Shaping a Minibinder Against a DUF1018 Protein

The target was a DUF1018 domain-containing protein from Campylobacterales, and the sequence used may represent just one domain of it. Its binding site combined a helical stretch near the N-terminus, a later helical surface and the adjoining loops, offering both hydrophobic side chains and polar groups.

Target sequence: MTTKQKNAHAALIKQVHTSIRYQQYYRNEREQYVEMLMGAFGKDSSVALSVSELIILVNYLNMKCESLPTFTPKQSTPAQVWKIMQIWEAKARDKSDTALLSFCKRIIKKEYESPNKLEFNEAQKVILSLEKMK

The binder was a helical miniprotein of 82 residues.

Starting sequence: SERLEELKKYFKDPKDFEEYVRVALRAVEVGKRLGLSEEEIDLIKRALGLSPERPPEEAIKNGKQAIKTAEGLLEQLEAIEQ

Modelled complex:
């Protein structure tokens, strides 16, 4: 990080700790604070956040924003995997796992041993392609 | 561009789409002045992202607040540097 970024980060951390929601609630509710950070940013500490993430957090904690973003996991979710399997079962002529993995390989240009190994965005791409199947 | 055309479908009123674009461009400008990397500027743009849980008007409001916070930081930092 540059000196400007370090100074901005430090200033934002001070703003977090003096914010309305932090002082009135999260200061005494550590588990809920960590849960909020994990849900929004996938990190368990405010000092681990980037400058851009801290800007978003400070606005939320000072009640300037009503909501936080939702952290997108890196790996496919059980819901995505279930959806892939449901569409494949409904539409595929060859319902084998081998045929499914070949389809996934055509879409994402990578080989995986099962759909739960797909990245989140790759699983979404596969779902969209499956929905277009005739 | 195809990216812009995809975003337009989230807006009923074309004026709201124009405002969203103005806010996004301003966020990029302010992020560059803070010395944020291109990856970190993209993160600010993701916070402005549209979703079923975040309608266009909320995304615009959140973006304007992010810009205001960032501009306040710039003033503080510039006062230190002189």
């Amino acid at each position: 990080m540059t000196t400007k970024q370090k100074n901005a980060h430090a200033a934002l951390i001070k703003q977090v700790h003096t914010s309305i929601r932090y002082q009135q609630y999260y200061r005494n509710e550590r588990e809920q604070y960590v849960e909020m950070l994990m849900g929004a940013f996938g990190k368990d500490s405010s000092v681990a956040l980037s400058v851009s993430e801290l800007i978003i957090l400070v606005n939320y904690l000072n009640m300037k924003c009503e909501s936080l973003p939702t952290f997108t996991p890196k790996q496919s979710t059980p819901a995505q995997v279930w959806k892939i399997m449901q569409i494949w079962e409904a539409k595929a002529r060859d319902k084998s796992d081998t045929a499914l993995l070949s389809f996934c390989k055509r879409i994402i240009k990578k080989e995986y041993e099962s759909p739960n190994k797909l990245e989140f965005n790759e699983a979404q791409k596969v779902i969209l392609s499956l929905e277009k199947m005739k | 561009s195809e990216r812009l055309e995809e975003l337009k479908k989230y807006f009923k009123d074309p004026k709201d789409f124009e405002e969203y674009v103005r806010v996004a461009l301003r966020a990029v400008e302010v992020g560059k002045r803070l010395g944020l990397s291109e990856e970190e500027i993209d993160l600010i743009k993701r916070a402005l992202g549209l979703s079923p849980e975040r309608p266009p008007e909320e995304a615009i409001k959140n973006g304007k607040q992010a810009i205001k916070t960032a501009e306040g930081l710039l003033e503080q930092l510039e006062a230190i540097e002189q």

All structures were predicted, and every binding outcome was computed from them rather than measured. Each design made one swap in the template, meaning the best binder so far, and was compared with it.

The first design made the swap Leu77→Phe in the binder's fourth helix, where leucine rested against the target's Asn7 and Ala8. Predicted affinity turned out lower. Phenylalanine kept these neighbors and also reached the target's Lys4, so added contact did not mean a better fit. The rigid ring may have suited the space less well than leucine.

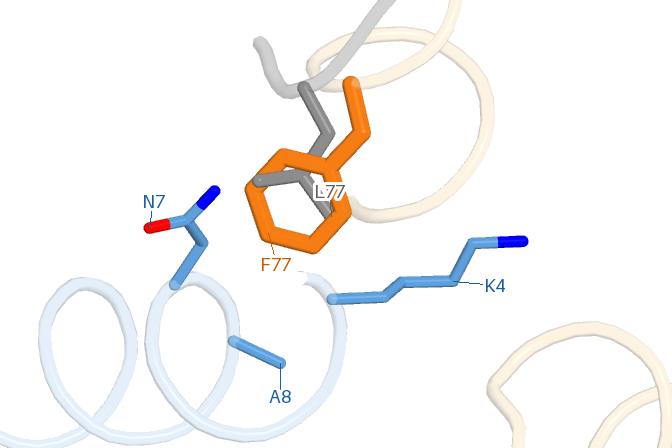
Leu77→Phe is shown near the target's Lys4, Asn7 and Ala8, with the old side chain gray, the new one orange and target residues blue. These views use one predicted model apiece and draw its polar contacts as dashes; a bond that most other predictions lack is treated as absent in the text.

Leu43→Gln altered a residue in the binder's third helix that lay against the target's Glu53. Set against the template, the variant came out behind in computed affinity. Glutamine still touched Glu53 and formed hydrogen bonds to the target's Ser50 and Ser52. Elsewhere, however, binder Arg54 lost its bond to the backbone of target Leu68, and binder Gln65 left target Cys65. These losses may have outweighed the local gains.

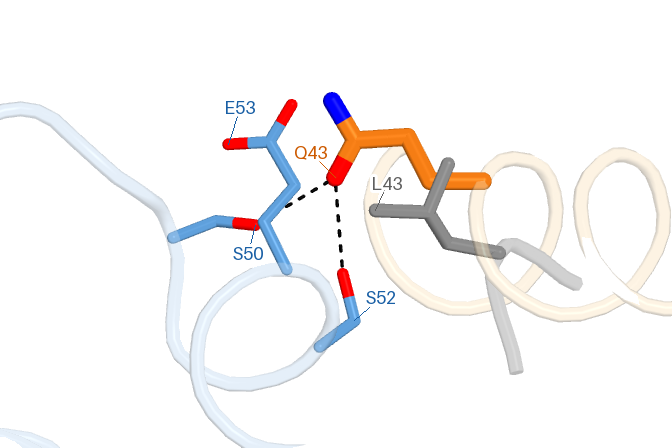
Leu43→Gln is shown with the target's Ser50, Ser52 and Glu53.

One turn along the same helix, Ala47→Ser replaced a methyl group that sat against the target's Ile56. The swap weakened modelled binding. Serine only grazed Ile56, and the same contacts of binder Arg54 and Gln65 disappeared. A hydroxyl offers little to an isoleucine, but the cost may have come as much from those distant losses in this particular pose.

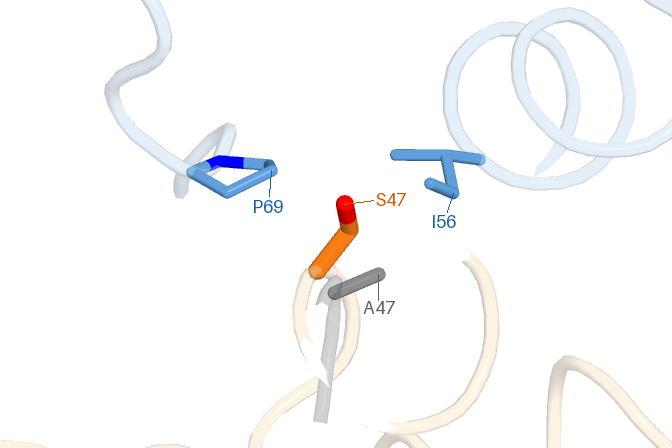
Ala47→Ser is shown with the target's Ile56 and Pro69.

Val23→Leu enlarged a residue in the binder's second helix that had no consistent contact with the target. The computed outcome was positive for binding, and this design became the template. Leucine made no lasting contact either, but the pose shifted. Binder Glu40 now lay against target Ser52, and binder Leu43 and Leu73 met target Ile56. Meanwhile, the binder's loop residues Arg54, Glu58 and Asn62 let go of the target's Leu68, Ser67 and Cys65, respectively. The larger side chain probably acted indirectly, adjusting how the binder's helices were presented.

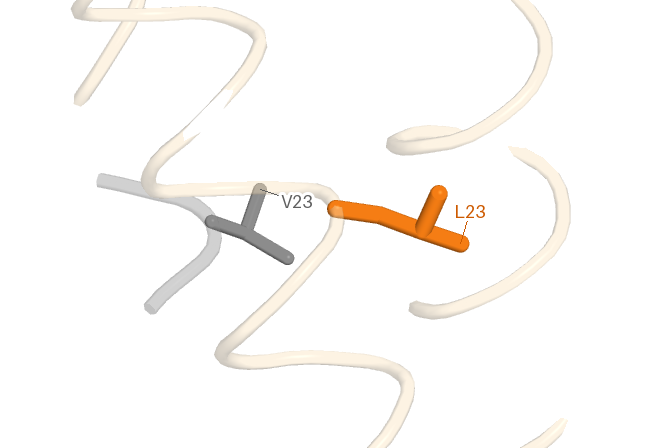
Val23→Leu is shown, with no target residue near enough to draw.

Pro56→Ile changed a binder loop residue that did not regularly touch the target. Predicted affinity fell far below that of the template. The variant could not be placed on the target with confidence, leaving no contacts to interpret. Proline restricts the backbone, and this template may have relied on that restraint to hold its pose.

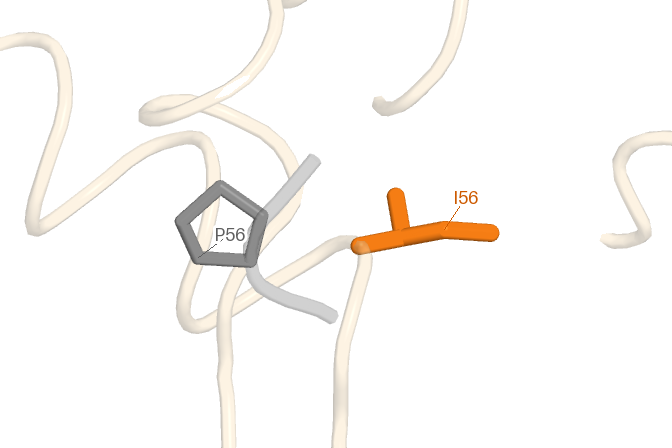
Pro56→Ile is shown with the variant laid onto the earlier pose and no target residue within drawing range.

Tyr20→Phe removed a hydroxyl from the binder's second helix, at a position without stable target contacts. This variant came out far behind the template in computed affinity. Again, no reliable pose emerged. The contacts did not explain so large an effect from so small a change.

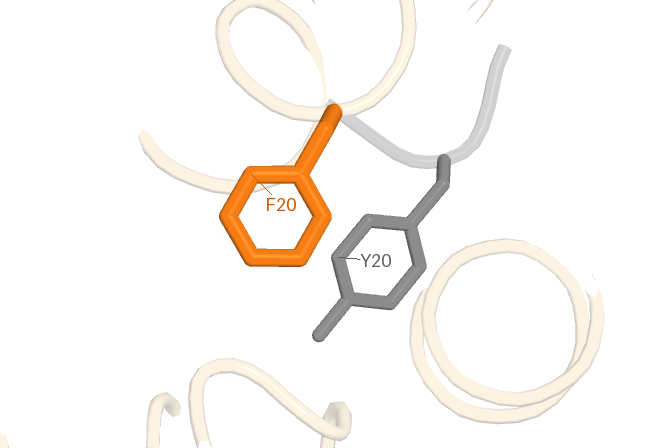
Tyr20→Phe is shown, with no target residue close enough to appear.

Gly72→Asn added a side chain in the binder's fourth helix, where glycine just brushed the target's Asn59 and Lys64. The swap greatly weakened predicted binding, and the model found no convincing arrangement of the complex. Glycine lets a helix approach another surface closely, so asparagine may have crowded the interface, although no dependable structure was available to confirm this.

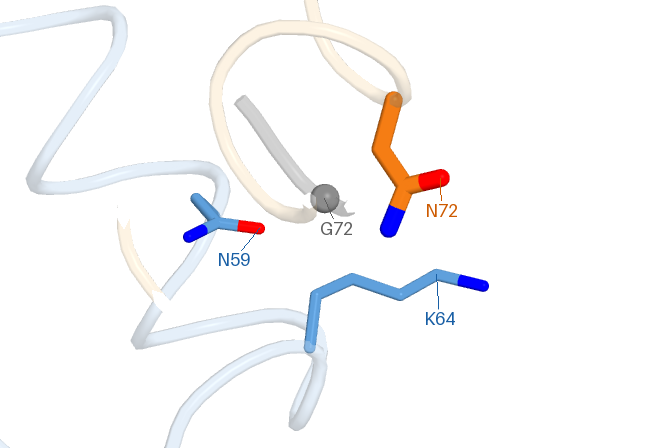
Gly72→Asn is shown with the variant laid onto the earlier pose, beside the target's Asn59 and Lys64.

Glu71→Lys reversed the charge of the neighboring binder residue, which had no persistent partner on the target. The computed outcome was positive for binding, and the new template carried both Leu23 and Lys71. Lysine found no steady partner either. Instead, binder Glu40 gained hydrogen bonds to the backbone of the target's Val51 and Ser52, and its own backbone bonded to Ser52, while binder Leu43 drew away from target Ile56. A carboxylate suits the exposed backbone amides at the start of a helix, so this new anchor plausibly helped. How the distant lysine encouraged it was unclear.

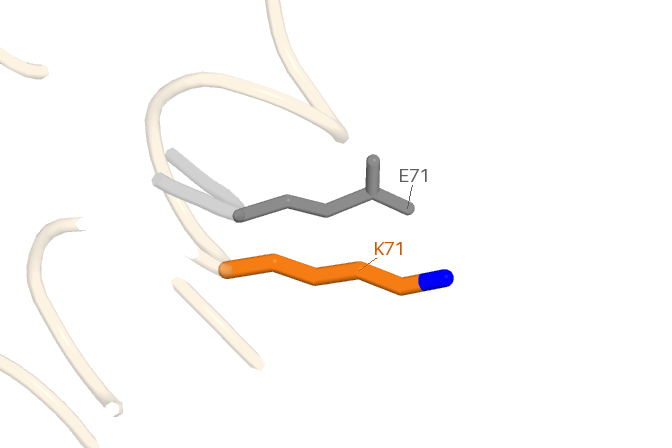
Glu71→Lys is shown, with no target residue near enough to include.

Tyr20→Phe was then made in this template, where the binder's tyrosine still had no regular contact with the target. Predicted affinity turned out about the same. Phenylalanine also stayed out of the interface. The hydroxyl was thus apparently dispensable here, and the earlier collapse may have reflected a more fragile pose in the previous template.

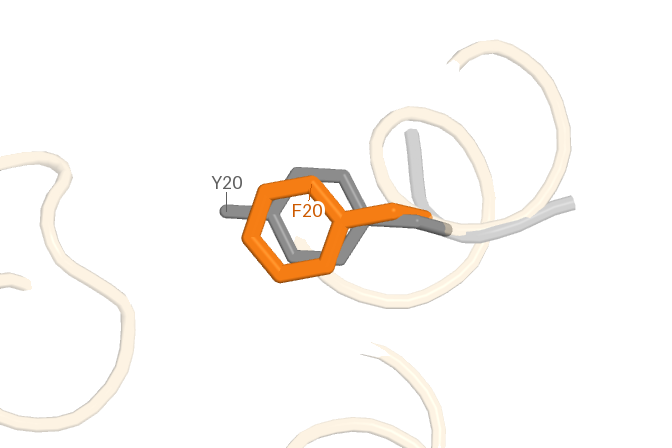
The Tyr20→Phe swap is shown without target residues, none being close enough.

Asp42→Glu lengthened an acidic side chain in the binder's third helix that did not engage the target. In computed affinity the variant came out roughly even, and the template was kept. Glutamate remained uninvolved, though binder Ile44 reached target Ile56 and the backbone of binder Leu73 bonded to target Asn59. These additions seemed too minor to matter.

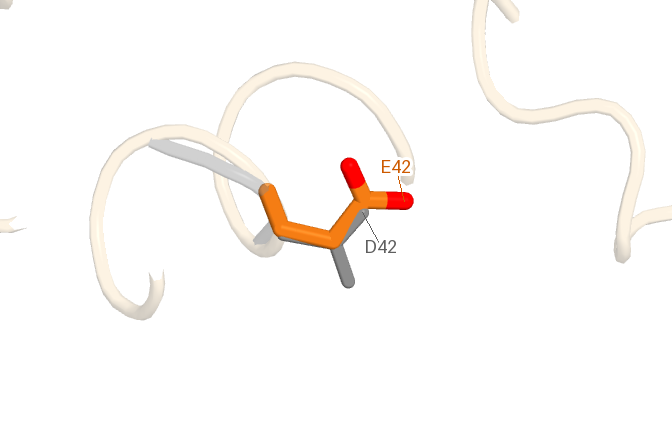
Asp42→Glu is shown, with no target residue within drawing range.

Leu77→Lys placed a charge in the binder's fourth helix, where leucine now lay against the target's Ile55. The swap sharply weakened modelled binding. Lysine held no lasting contact with the target, and the binder adopted a different pose. Burying a charge against isoleucine is costly, which probably drove the rearrangement. Together with the phenylalanine result, this suggested that the position favored a medium-sized aliphatic side chain.

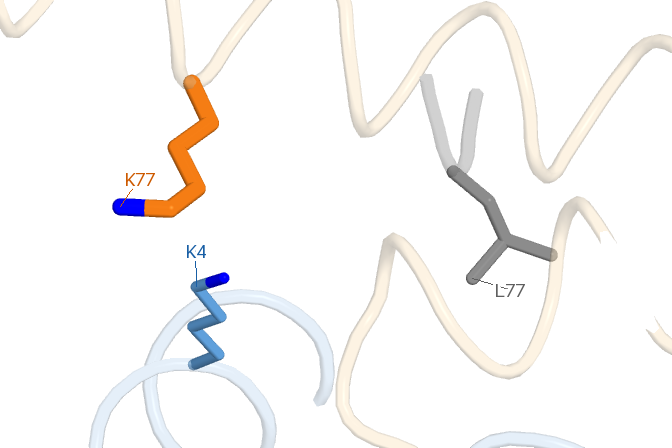
Leu77→Lys is shown near the target's Lys4, with the old binder laid onto the new pose.

Pro56→Ile was also made in the current template, whose loop proline likewise had no steady hold on the target. The computed outcome was essentially flat for binding. Isoleucine gained no consistent contact, and binder Ala47 lost touch with target Phe71. As with binder Tyr20, a swap that had upset the previous template was tolerated, perhaps because the pose was now better anchored.

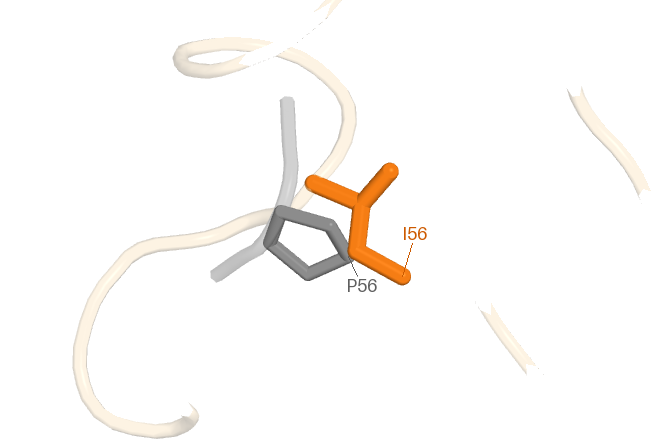
The Pro56→Ile swap is shown with no target residue close enough to draw.

Lys15→Glu reversed a charge in the binder's second helix, at a residue with no regular target partner. Predicted affinity turned out much the same. Glutamate found no partner either, and the interface was undisturbed. The benefit seen at binder position 71 therefore did not seem to reflect a simple preference for a more positive binder.

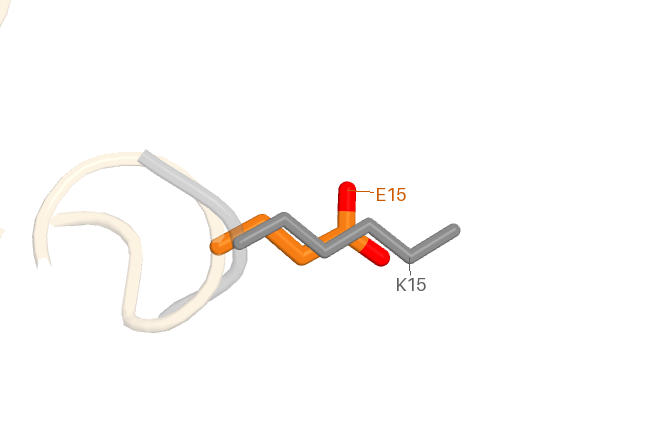
Lys15→Glu is shown, with no target residue near enough to appear.

Arg46→Val shortened a side chain in the binder's third helix that hydrogen-bonded to the backbone of the target's Thr70 and Phe71 and leaned on Phe71. Against the template, the variant came out about level in computed affinity. Valine nestled against target Pro69 and Phe71, while binder Arg54 took up a bond to the Thr70 backbone. The backbone of binder Leu73 also bonded to target Asn59, and binder Ala47 left Phe71. Hydrophobic contact and the substitute bonds may have offset what arginine had supplied.

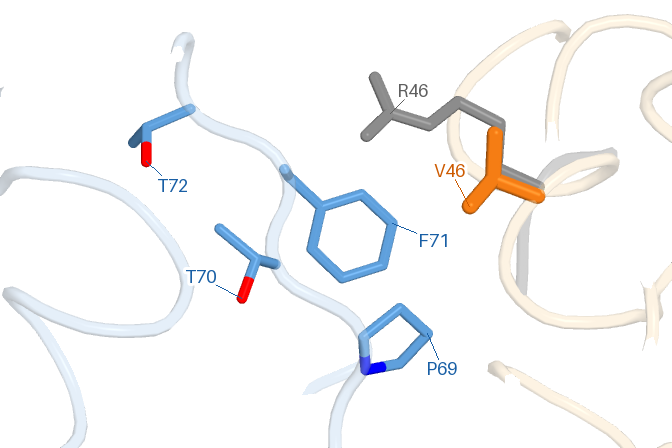
Arg46→Val is shown with the target's Pro69, Thr70, Phe71 and Thr72.

Leu43→Asp replaced a binder leucine that now touched the target's Ser52, Glu53 and Phe71. The swap left predicted binding about as it was. Aspartate hydrogen-bonded to Ser52 but sat close to the like charge of Glu53. Binder Glu40 lost some of its bonding to Ser52, and binder Arg46 lost its bond to the Phe71 backbone. The contacts looked poorer than the outcome implied. Neither this swap nor the earlier glutamine had turned new hydrogen bonds into an advantage.

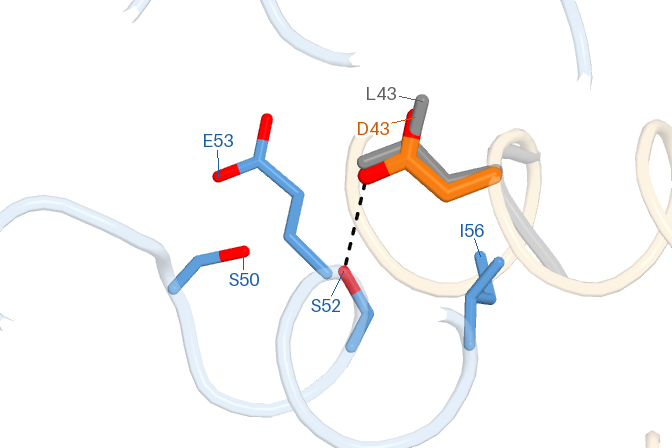
Leu43→Asp is shown with the target's Ser50, Ser52, Glu53 and Ile56, the old binder laid onto the new pose.

Gln76→Lys changed a residue in the binder's fourth helix that hydrogen-bonded to the target's Gln15 and rested on Ile55. The computed outcome was roughly flat for binding. Lysine preserved the bond to Gln15 and lay against target Val58 instead. Both side chains carry a hydrogen-bond donor on a flexible carbon stem, which probably let them do equivalent work.

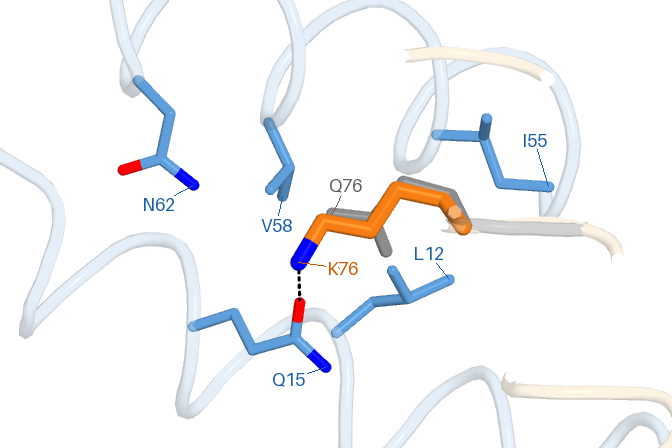
Gln76→Lys is shown with the target's Leu12, Gln15, Ile55, Val58 and Asn62.

Ala47→Asp introduced a charge where the binder's alanine sat against the target's Ile56 and Phe71. Predicted affinity turned out nearly unchanged. Aspartate kept contact with Ile56 alone. Binder Glu40 lost a hydrogen bond to target Ser52, binder Leu43 left Phe71, and binder Arg46 lost its bond to the Phe71 backbone. The contacts did not explain this tolerance, but it argued against blaming polarity alone for the earlier serine result.

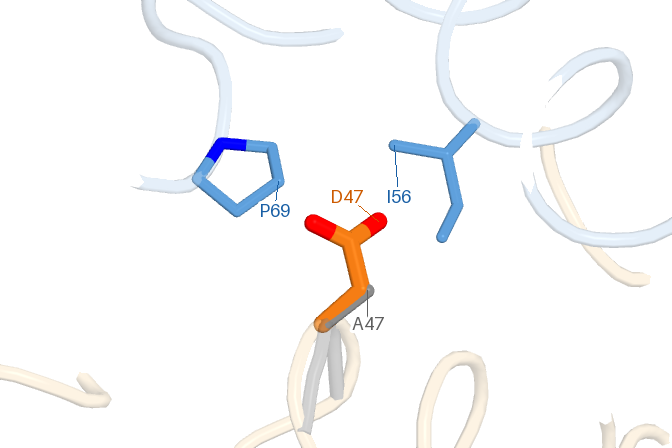
Ala47→Asp is shown with the target's Ile56 and Pro69, the old binder laid onto the new pose.

Ala47→Gly removed the same binder methyl group from its place against the target's Ile56 and Phe71. The variant came out about even with the template in computed affinity. Glycine only skimmed target Ile56, Pro69 and Phe71, while binder Ile44 gained contact with target Ile55. The methyl apparently contributed little in this template, or its loss was offset nearby.

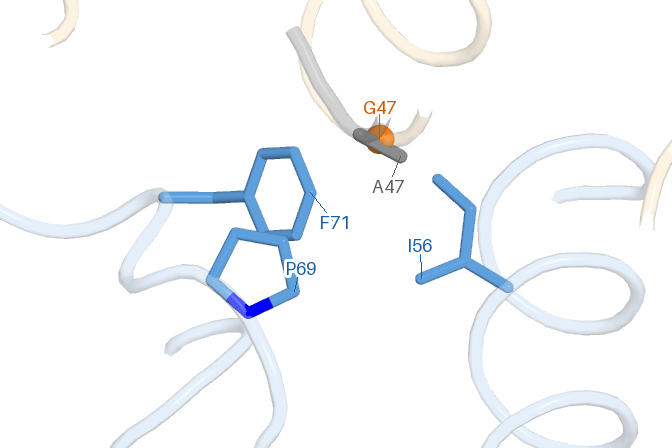
Ala47→Gly is shown with the target's Ile56, Pro69 and Phe71.

Arg46→Lys kept the positive charge of the binder residue that bonded to the backbone of the target's Thr70 and Phe71 and lay against Phe71. The swap left modelled binding much as it was. Lysine retained the Thr70 bond and the Phe71 packing, but not the bond to the Phe71 backbone. Binder Ile44 reached target Ile56, and the backbone of binder Leu73 bonded to target Asn59. Arginine, valine and lysine all touched Phe71, so that contact may have mattered more than charge.

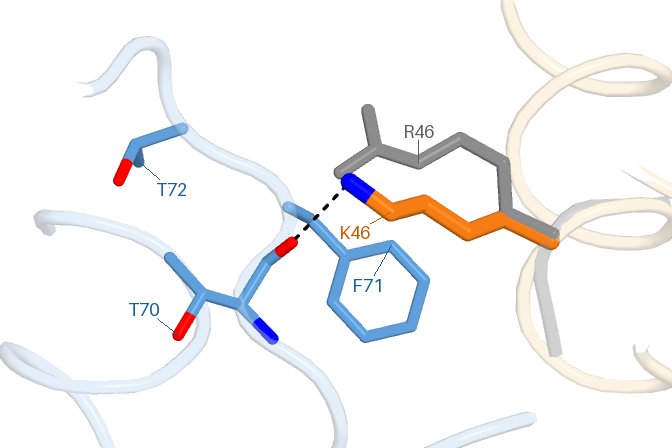
Arg46→Lys is shown with the target's Thr70, Phe71 and Thr72.

The best design overall carried just Val23→Leu and Glu71→Lys. It had a confidently modelled interface and was predicted to bind far better than the starting binder, although neither new residue consistently touched the target.

Final sequence: SERLEELKKYFKDPKDFEEYVRLALRAVEVGKRLGLSEEEIDLIKRALGLSPERPPEEAIKNGKQAIKTAKGLLEQLEAIEQ

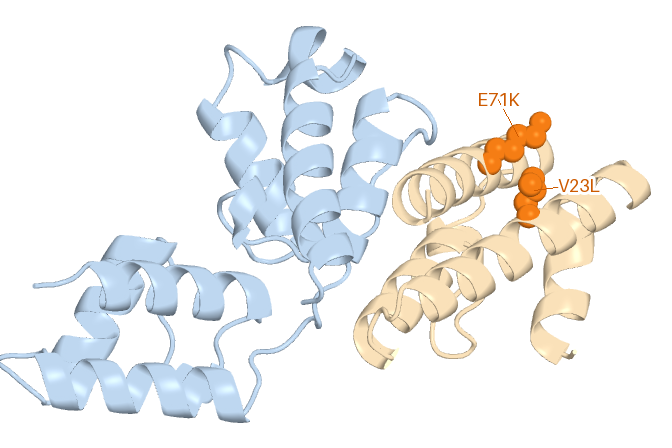
The whole final complex is shown with the target pale blue, the binder pale orange and the side chains that differ from the start as orange spheres.

The predictions favored a binder that covered the target's Ile55 and Ile56 with aliphatic side chains. Binder Leu73 touched both, Leu77 and Ile80 lay on Ile55, and Ile80 also reached target Ala8. They also favored an acidic anchor, binder Glu40, bonded to the target's Ser50, Val51 and Ser52 and flanked by binder Leu36, Leu43 and Ile44. Binder Thr69 bonded to the target's Asn59 and Lys64, while binder backbone groups met the target's Lys4 and Gln5. Of the binder positions just named, only 43 and 77 were varied, so the case for the others rested on modelled contacts.

Other positions allowed more freedom. Binder position 76 accepted either of two long donors for target Gln15, and position 46 accepted basic or hydrophobic side chains against target Phe71. Positions 43 and 47 tolerated change in the final template, but nothing tried surpassed leucine and alanine. The predictions argued against lysine or a bulky ring at binder position 77 and, on evidence from an earlier template, against asparagine in place of Gly72. Beyond the interface, they favored keeping Leu23 and Lys71, which appeared to help by settling the pose.